Student: The target is a PQQ-binding-like beta-propeller repeat protein from Pseudomonadota.

Target sequence: MDLNPSKDRLGPPDVKPVERDGVRYAQASDGRDHGAANADGVLVATDAKSGKKLWTLAVYSNPIDPKLELDMQWRFFTSMAFDTDGRLRITNEDGKTFLVDVTTKTVAPAP

Starting binder: NNNYSKEPLSREEIEEARSLLRKYAEEKLGREEAERKVRIFDRYVGLLPAEDQRYFFEKLKEAEKFSADDMKKLYRWFISQYKAQMKRLQ

Structure prediction before any mutation:
Amino acid sequence: MDLNPSKDRLGPPDVKPVERDGVRYAQASDGRDHGAANADGVLVATDAKSGKKLWTLAVYSNPIDPKLELDMQWRFFTSMAFDTDGRLRITNEDGKTFLVDVTTKTVAPAP
Amino acid sequence: NNNYSKEPLSREEIEEARSLLRKYAEEKLGREEAERKVRIFDRYVGLLPAEDQRYFFEKLKEAEKFSADDMKKLYRWFISQYKAQMKRLQ
């Protein structure tokens, strides 16, 4: 099988940043660069014009078993988009979905 | 198509990929992160489908121009492919 042309890009389906109301929302490449405990699961909000970081949010808890390989336990976002209710809908590698209210900076798991 | 072969990386290609990974991860992310990533590469690269092994190698050959974030994304891709392969092998 030839190399899949969809794999010409850096990394797996990288969640595209989204913008709303002058704020850009993106997954942190490594949440630990933003003070989080884990590399995965971190949302970064920046000012869309200046690029200044506004806030970060750990969207979910991902407990790490220290006896297993750290990197294999991370669960990154696999999709991210605003839904029709105005919430930021995020799914991860386990297929779990989370709803972020970007005004209150709170997270609710979806069923 | 950048590759006419669906073969896994040869031993020599694995050694070259390891060397490139160590070099660029050390330059962009630091020695401790590079050592961790090389250990993971050594342990798991042979378990990936041949086309994924070759994609990773080709991207490492381009990695001189990568930012630190690009390097992290490539590594994240590698981990993600291993996880997908393990699911397929169950």

All the structures, and every gain, loss or tie, are computed rather than measured.

The first step is E51F, at a helix 3 glutamate with no steady target contact. Would binding differ?

Tutor: No, the prediction is essentially unchanged, so we keep the starting design. Phe51 rests against target Arg9, apparently to little benefit.

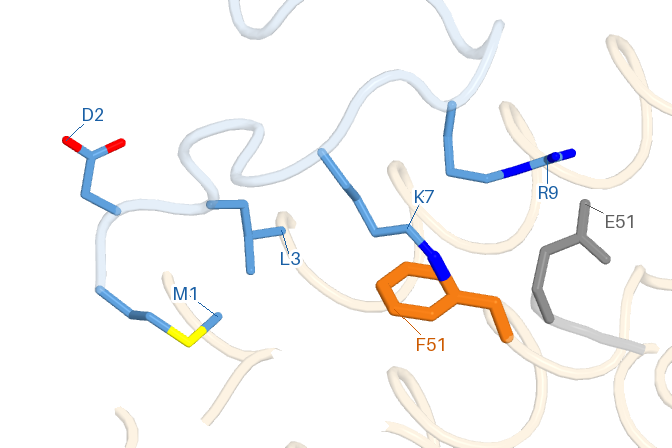
E51F near target Leu3 and Arg9, with the old side chain gray, the new one orange and target residues blue. Throughout, dashed lines are the polar contacts of just the one model drawn; the description keeps to bonds found in a majority of the models.

Student: Next is K72R+W77Y+K83R, in helix 4. Lys72 meets target Asp30 and Asp33, Trp77 meets Pro12, and Lys83 meets Met72, Glu93 and the Trp74 backbone. Is this variant preferred?

Tutor: Yes, it is predicted to bind better and becomes the best design so far. The pose shifts. Arg72 pairs with both target aspartates and hydrogen-bonds to Ser29, Arg83 adds a bond to the target's Met72 backbone, and Tyr77 only grazes the target. Arginine's broad hydrogen-bonding tip may help, but the changes share the credit.

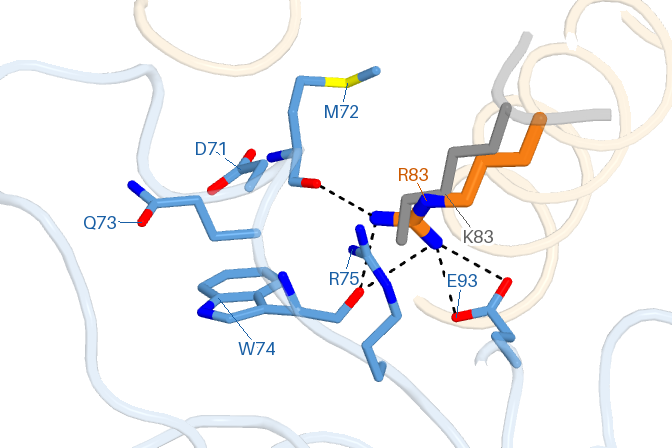
K83R beside target Met72, Trp74 and Glu93.

Student: Is E33D+Y75R+Y77G likely to hurt? Glu33 pairs with target Arg32, Tyr75 hydrogen-bonds to Asp71, and Tyr77 brushes Arg9 and Pro13.

Tutor: Yes, the predicted loss is large, with no reliable placement of the binder. Glycine may loosen helix 4, though any of these changes could be responsible.

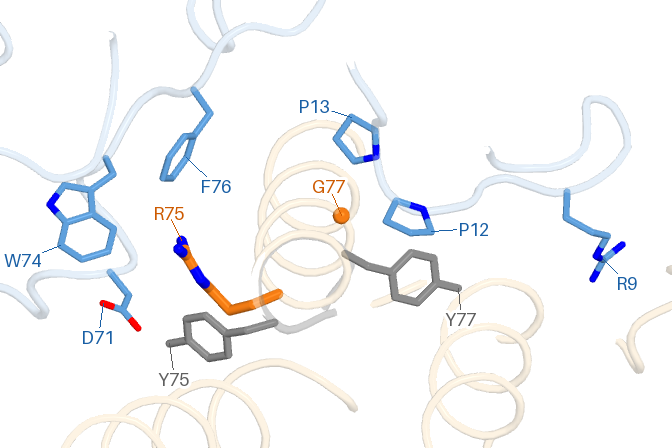
Y77G and Y75R with target Arg9, Pro13 and Asp71.

Student: Would E33K+D52N+Y75K alter binding? The old side chains engage target Arg32, Arg9 and Asp71, respectively.

Tutor: Yes, it is modelled as far weaker, without a trustworthy pose. Removing acids that pair with target arginines is a plausible cause.

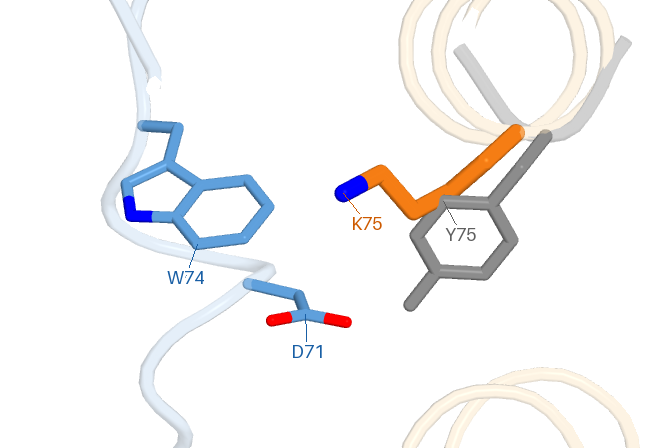
Y75K near target Asp71 and Trp74, laid onto the earlier design's pose.

Student: Would K37E+I40L+R83L be preferred? Lys37 skims target Asp71, Ile40 lies against Glu69 and Met72, and Arg83 bonds to the target's backbone and Glu93.

Tutor: No, the best design so far is expected to bind far better, and the variant's placement is uncertain. Leucine cannot make Arg83's polar bonds, and Glu37 might repel target Asp71.

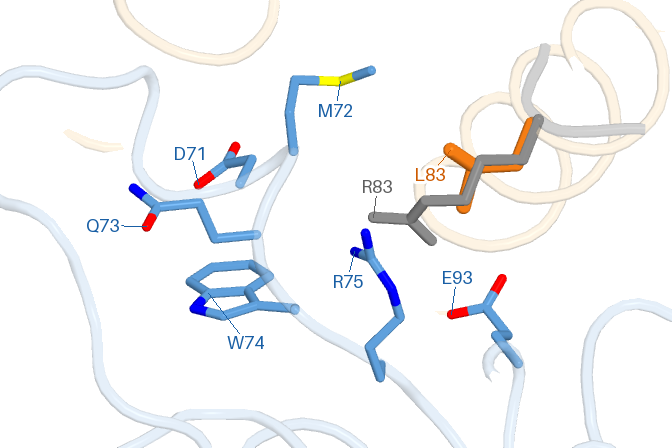
R83L near target Met72, Trp74 and Glu93, laid onto the earlier design's pose.

Student: Could Y75H hurt? Tyr75 lies against target Asp71 and hydrogen-bonds to it.

Tutor: No, it should help greatly according to the predictions, and we carry it forward. His75 keeps those contacts, while binder Lys37 gains a salt bridge to Asp71 and Ile40 also reaches it. Perhaps the smaller ring lets helix 2 settle around that aspartate.

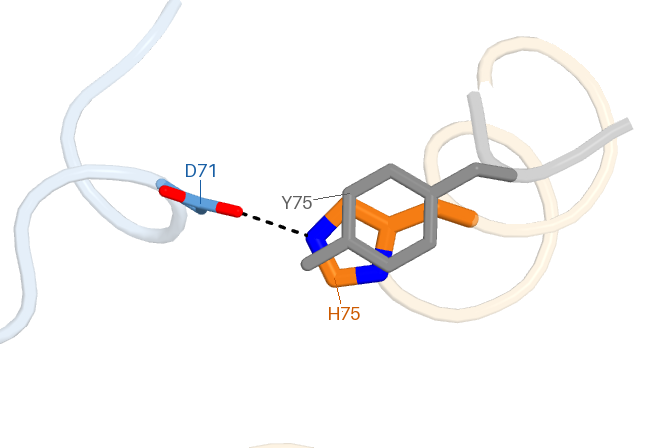
Y75H beside target Asp71.

Student: Would R54Q make a difference? Arg54, in helix 3, has no lasting target contact.

Tutor: No, predicted binding is about the same, so we keep Arg54. Glutamine doesn't engage the target either.

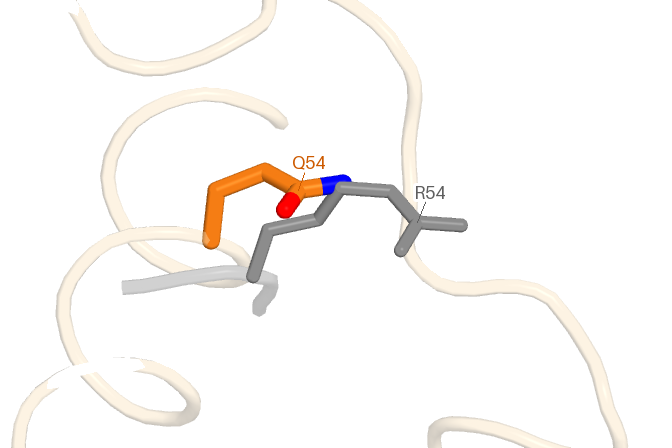
R54Q, with no target residue close enough to draw.

Student: Is V38A+D42E+S80A preferred? Val38 and Asp42 in helix 2 make no steady contact, while Ser80 in helix 4 grazes target Leu10, Gly11 and Pro12.

Tutor: Yes, it is computed to bind better and is now the best design so far. Ala80 nestles against target Pro13, and binder Arg36 and Lys59 gain contacts with Asp71 and Asp2. Positions 38 and 42 still make none. Alanine suits both helices and a nonpolar proline neighbor, but no change is isolated.

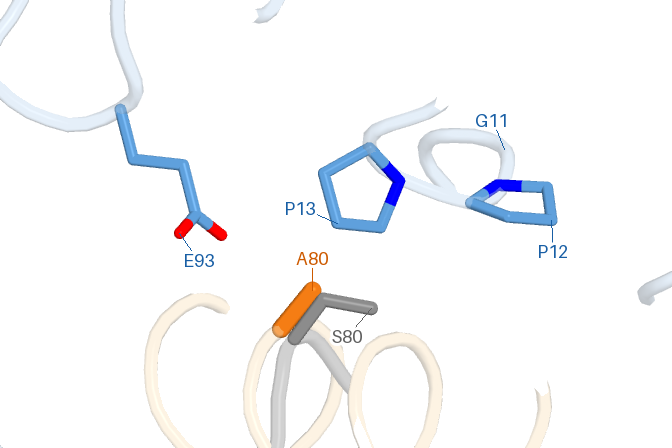
S80A beside target Gly11, Pro12 and Pro13.

Student: Is H75S+A80S+Q85Y likely to hurt? His75 holds target Asp71, Ala80 touches Pro13, and Gln85 has no regular partner.

Tutor: Yes, predicted binding falls. Ser80 still touches Pro13 and Tyr85 finds no partner, but Ser75 hardly reaches Asp71. The lost hydrogen bond may be to blame.

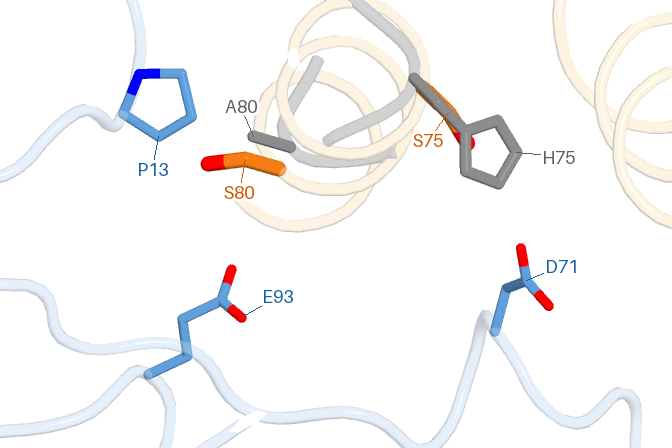
A80S and H75S with target Pro13 and Asp71.

Student: Would Y77M alter binding? Tyr77 now lies across target Pro5, Gly11 and Pro12.

Tutor: No, the prediction hardly moves, so tyrosine stays. Met77 meets target Leu3 and Pro13 instead, suggesting this loop accepts different bulky side chains.

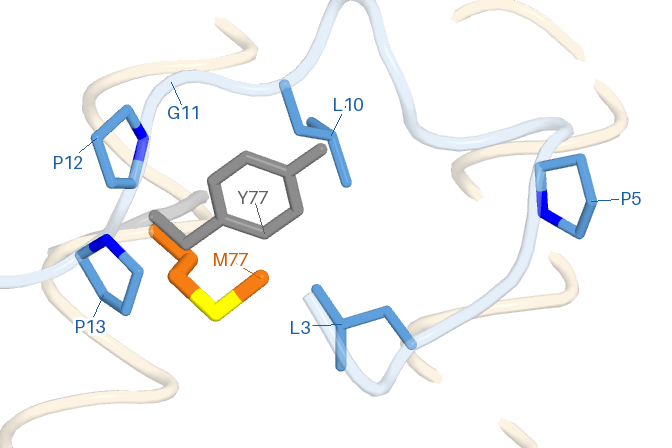
Y77M among target Leu3, Pro5, Pro12 and Pro13.

Student: Is R83K preferred? Arg83 bonds to the backbone of target Met72 and Trp74, lies against Arg75 and pairs with Glu93.

Tutor: No, the arginine version is predicted to bind far better. Lysine keeps the Trp74 bond and Glu93 salt bridge, but loses the Met72 hydrogen bond and the packing against Arg75. Charge alone seems insufficient, and arginine's flat, forked tip probably matters.

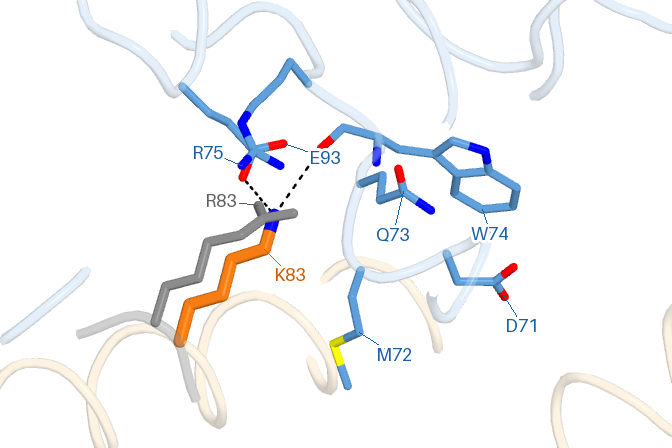
R83K beside target Met72, Trp74, Arg75 and Glu93.

Student: Would R39A+D69E+R83Y hurt? Arg39 pairs with target Glu69, binder Asp69 hydrogen-bonds to Ser29, and Arg83 has the partners just described.

Tutor: Yes, it is modelled as weaker. Ala39 loses its salt bridge and the new glutamate only brushes Ser29. Tyr83 bonds to the target's Met72 backbone but gives up Trp74 and Glu93. Any of these losses could contribute.

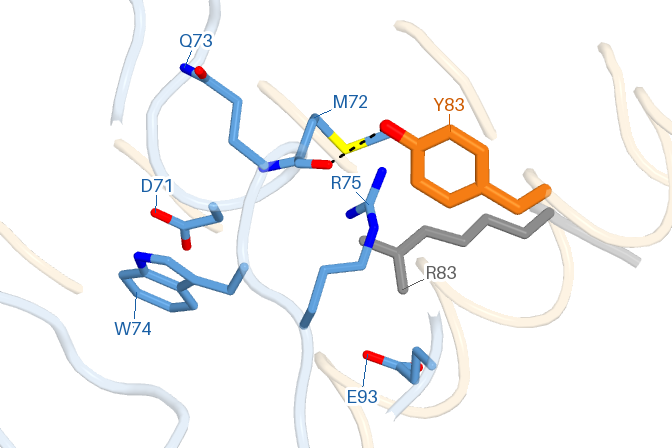
R83Y beside target Met72, Trp74 and Glu93.

Student: Would I79Q affect binding? Ile79, in helix 4, presses against target Asp71 and Met72.

Tutor: Yes, predicted binding is much weaker, and no dependable pose emerges. A polar amide probably cannot replace isoleucine's hydrophobic fit against methionine.

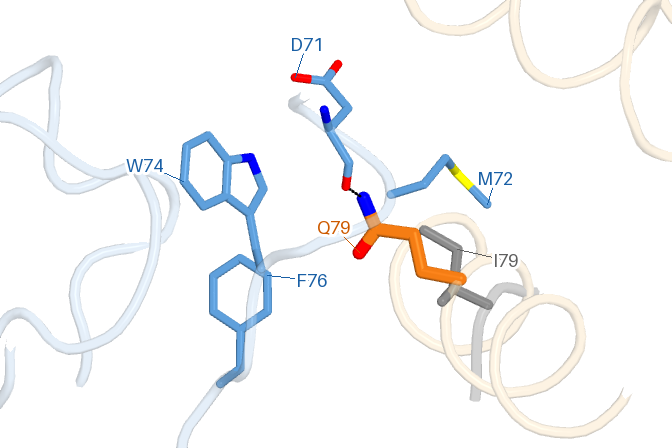
I79Q near target Asp71 and Met72.

Student: Would R36L be preferred? Arg36 in helix 2 touches target Leu70 and pairs with Asp71, but sits near the like-charged Arg32.

Tutor: No, the best design so far is expected to bind much better. Leu36 touches Asp71 without a salt bridge, and binder Glu33 and Arg39 lose theirs too. That network apparently outweighs any repulsion from Arg32.

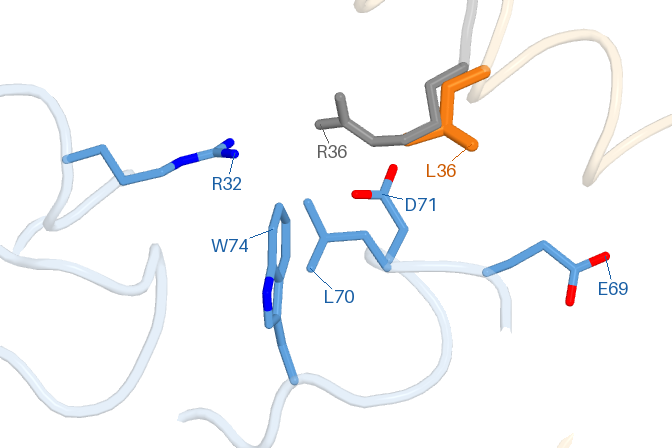
R36L near target Arg32, Leu70 and Asp71.

Student: Is F66W+D70N+R83K likely to hurt? Phe66, in a loop, and Asp70 both touch target Met1, while Arg83 engages Met72, Trp74, Arg75 and Glu93.

Tutor: Yes, the computed drop is large. Trp66 also reaches target Leu3 and Asn70 bonds to Met1's backbone, but Lys83 again misses the Met72 hydrogen bond. Given its effect alone, lysine could explain the result.

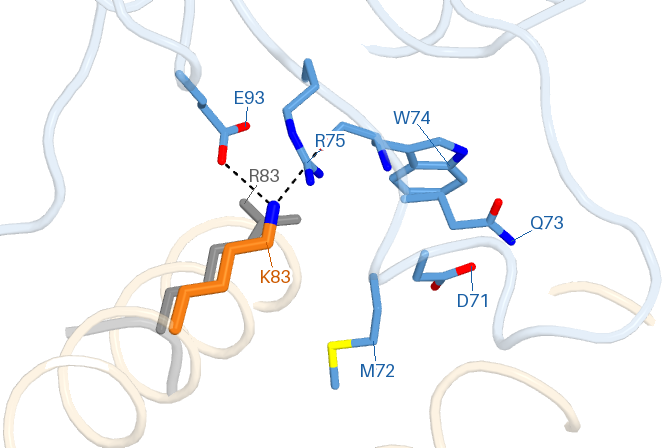
R83K with target Met72, Trp74 and Glu93.

Student: Would I40L+F66Y+A80L alter binding? Ile40 contacts target Glu69, Asp71 and Met72, Phe66 contacts Met1, and Ala80 contacts Pro13.

Tutor: Yes, it is predicted to be far weaker. Leu40 loses Met72, Tyr66 moves to target Leu10, and Leu80 only skims Pro12 and Glu93. Poorer shape matching is plausible, though we can't assign it to one change.

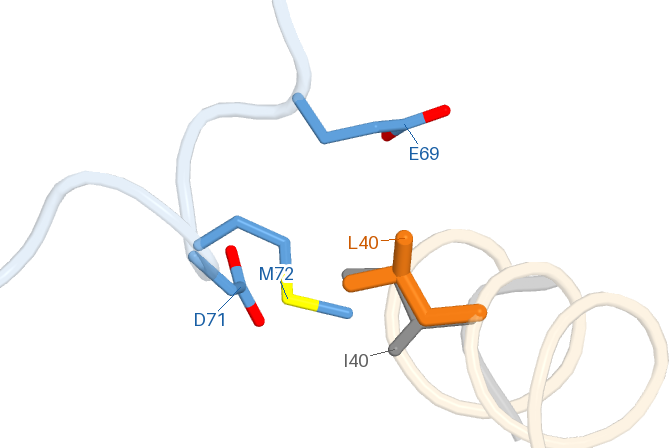
I40L beside target Glu69, Asp71 and Met72.

Student: Which design is best overall?

Tutor: The one carrying V38A+D42E+K72R+Y75H+W77Y+S80A+K83R. It is predicted to bind far better than the start, with a confidently modelled interface.

Final sequence: NNNYSKEPLSREEIEEARSLLRKYAEEKLGREEAERKARIFERYVGLLPAEDQRYFFEKLKEAEKFSADDMRKLHRYFIAQYRAQMKRLQ

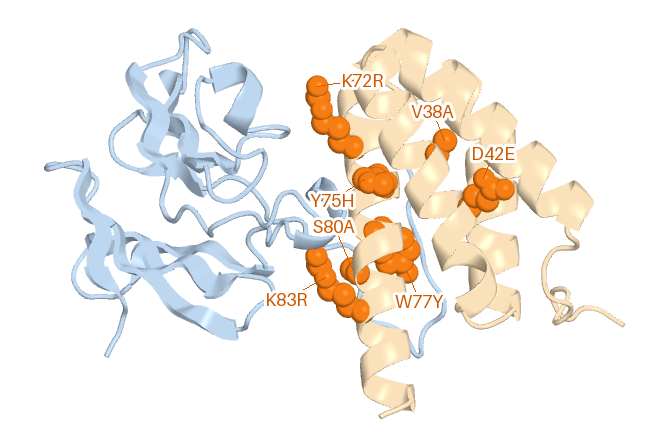
The final complex, with the target pale blue, the binder pale orange and side chains that differ from the start as orange spheres.

Student: What does this target want from a binder?

Tutor: The predictions favor a close grip by helices 2 and 4 on the target's stretch from Glu69 to Trp74. Single changes give the firmest evidence: Arg36 and His75 for target Asp71, hydrophobic Ile79 against Met72, and Arg83 bonding to the backbone while pairing with Glu93.

With less certainty, they favor Ile40 beside target Met72, Arg72 at Asp33, small Ala80 against Pro13, and complementary charges around the target's Glu69, Arg32 and Arg9. Binder positions 51, 54 and 77 tolerate the single changes tried.

They disfavor removing the charge at 36, putting a polar side chain at 79, or treating lysine as equivalent to arginine at 83. Long basic residues at 75 and leucine at 40 also look risky, though they appear only alongside other changes.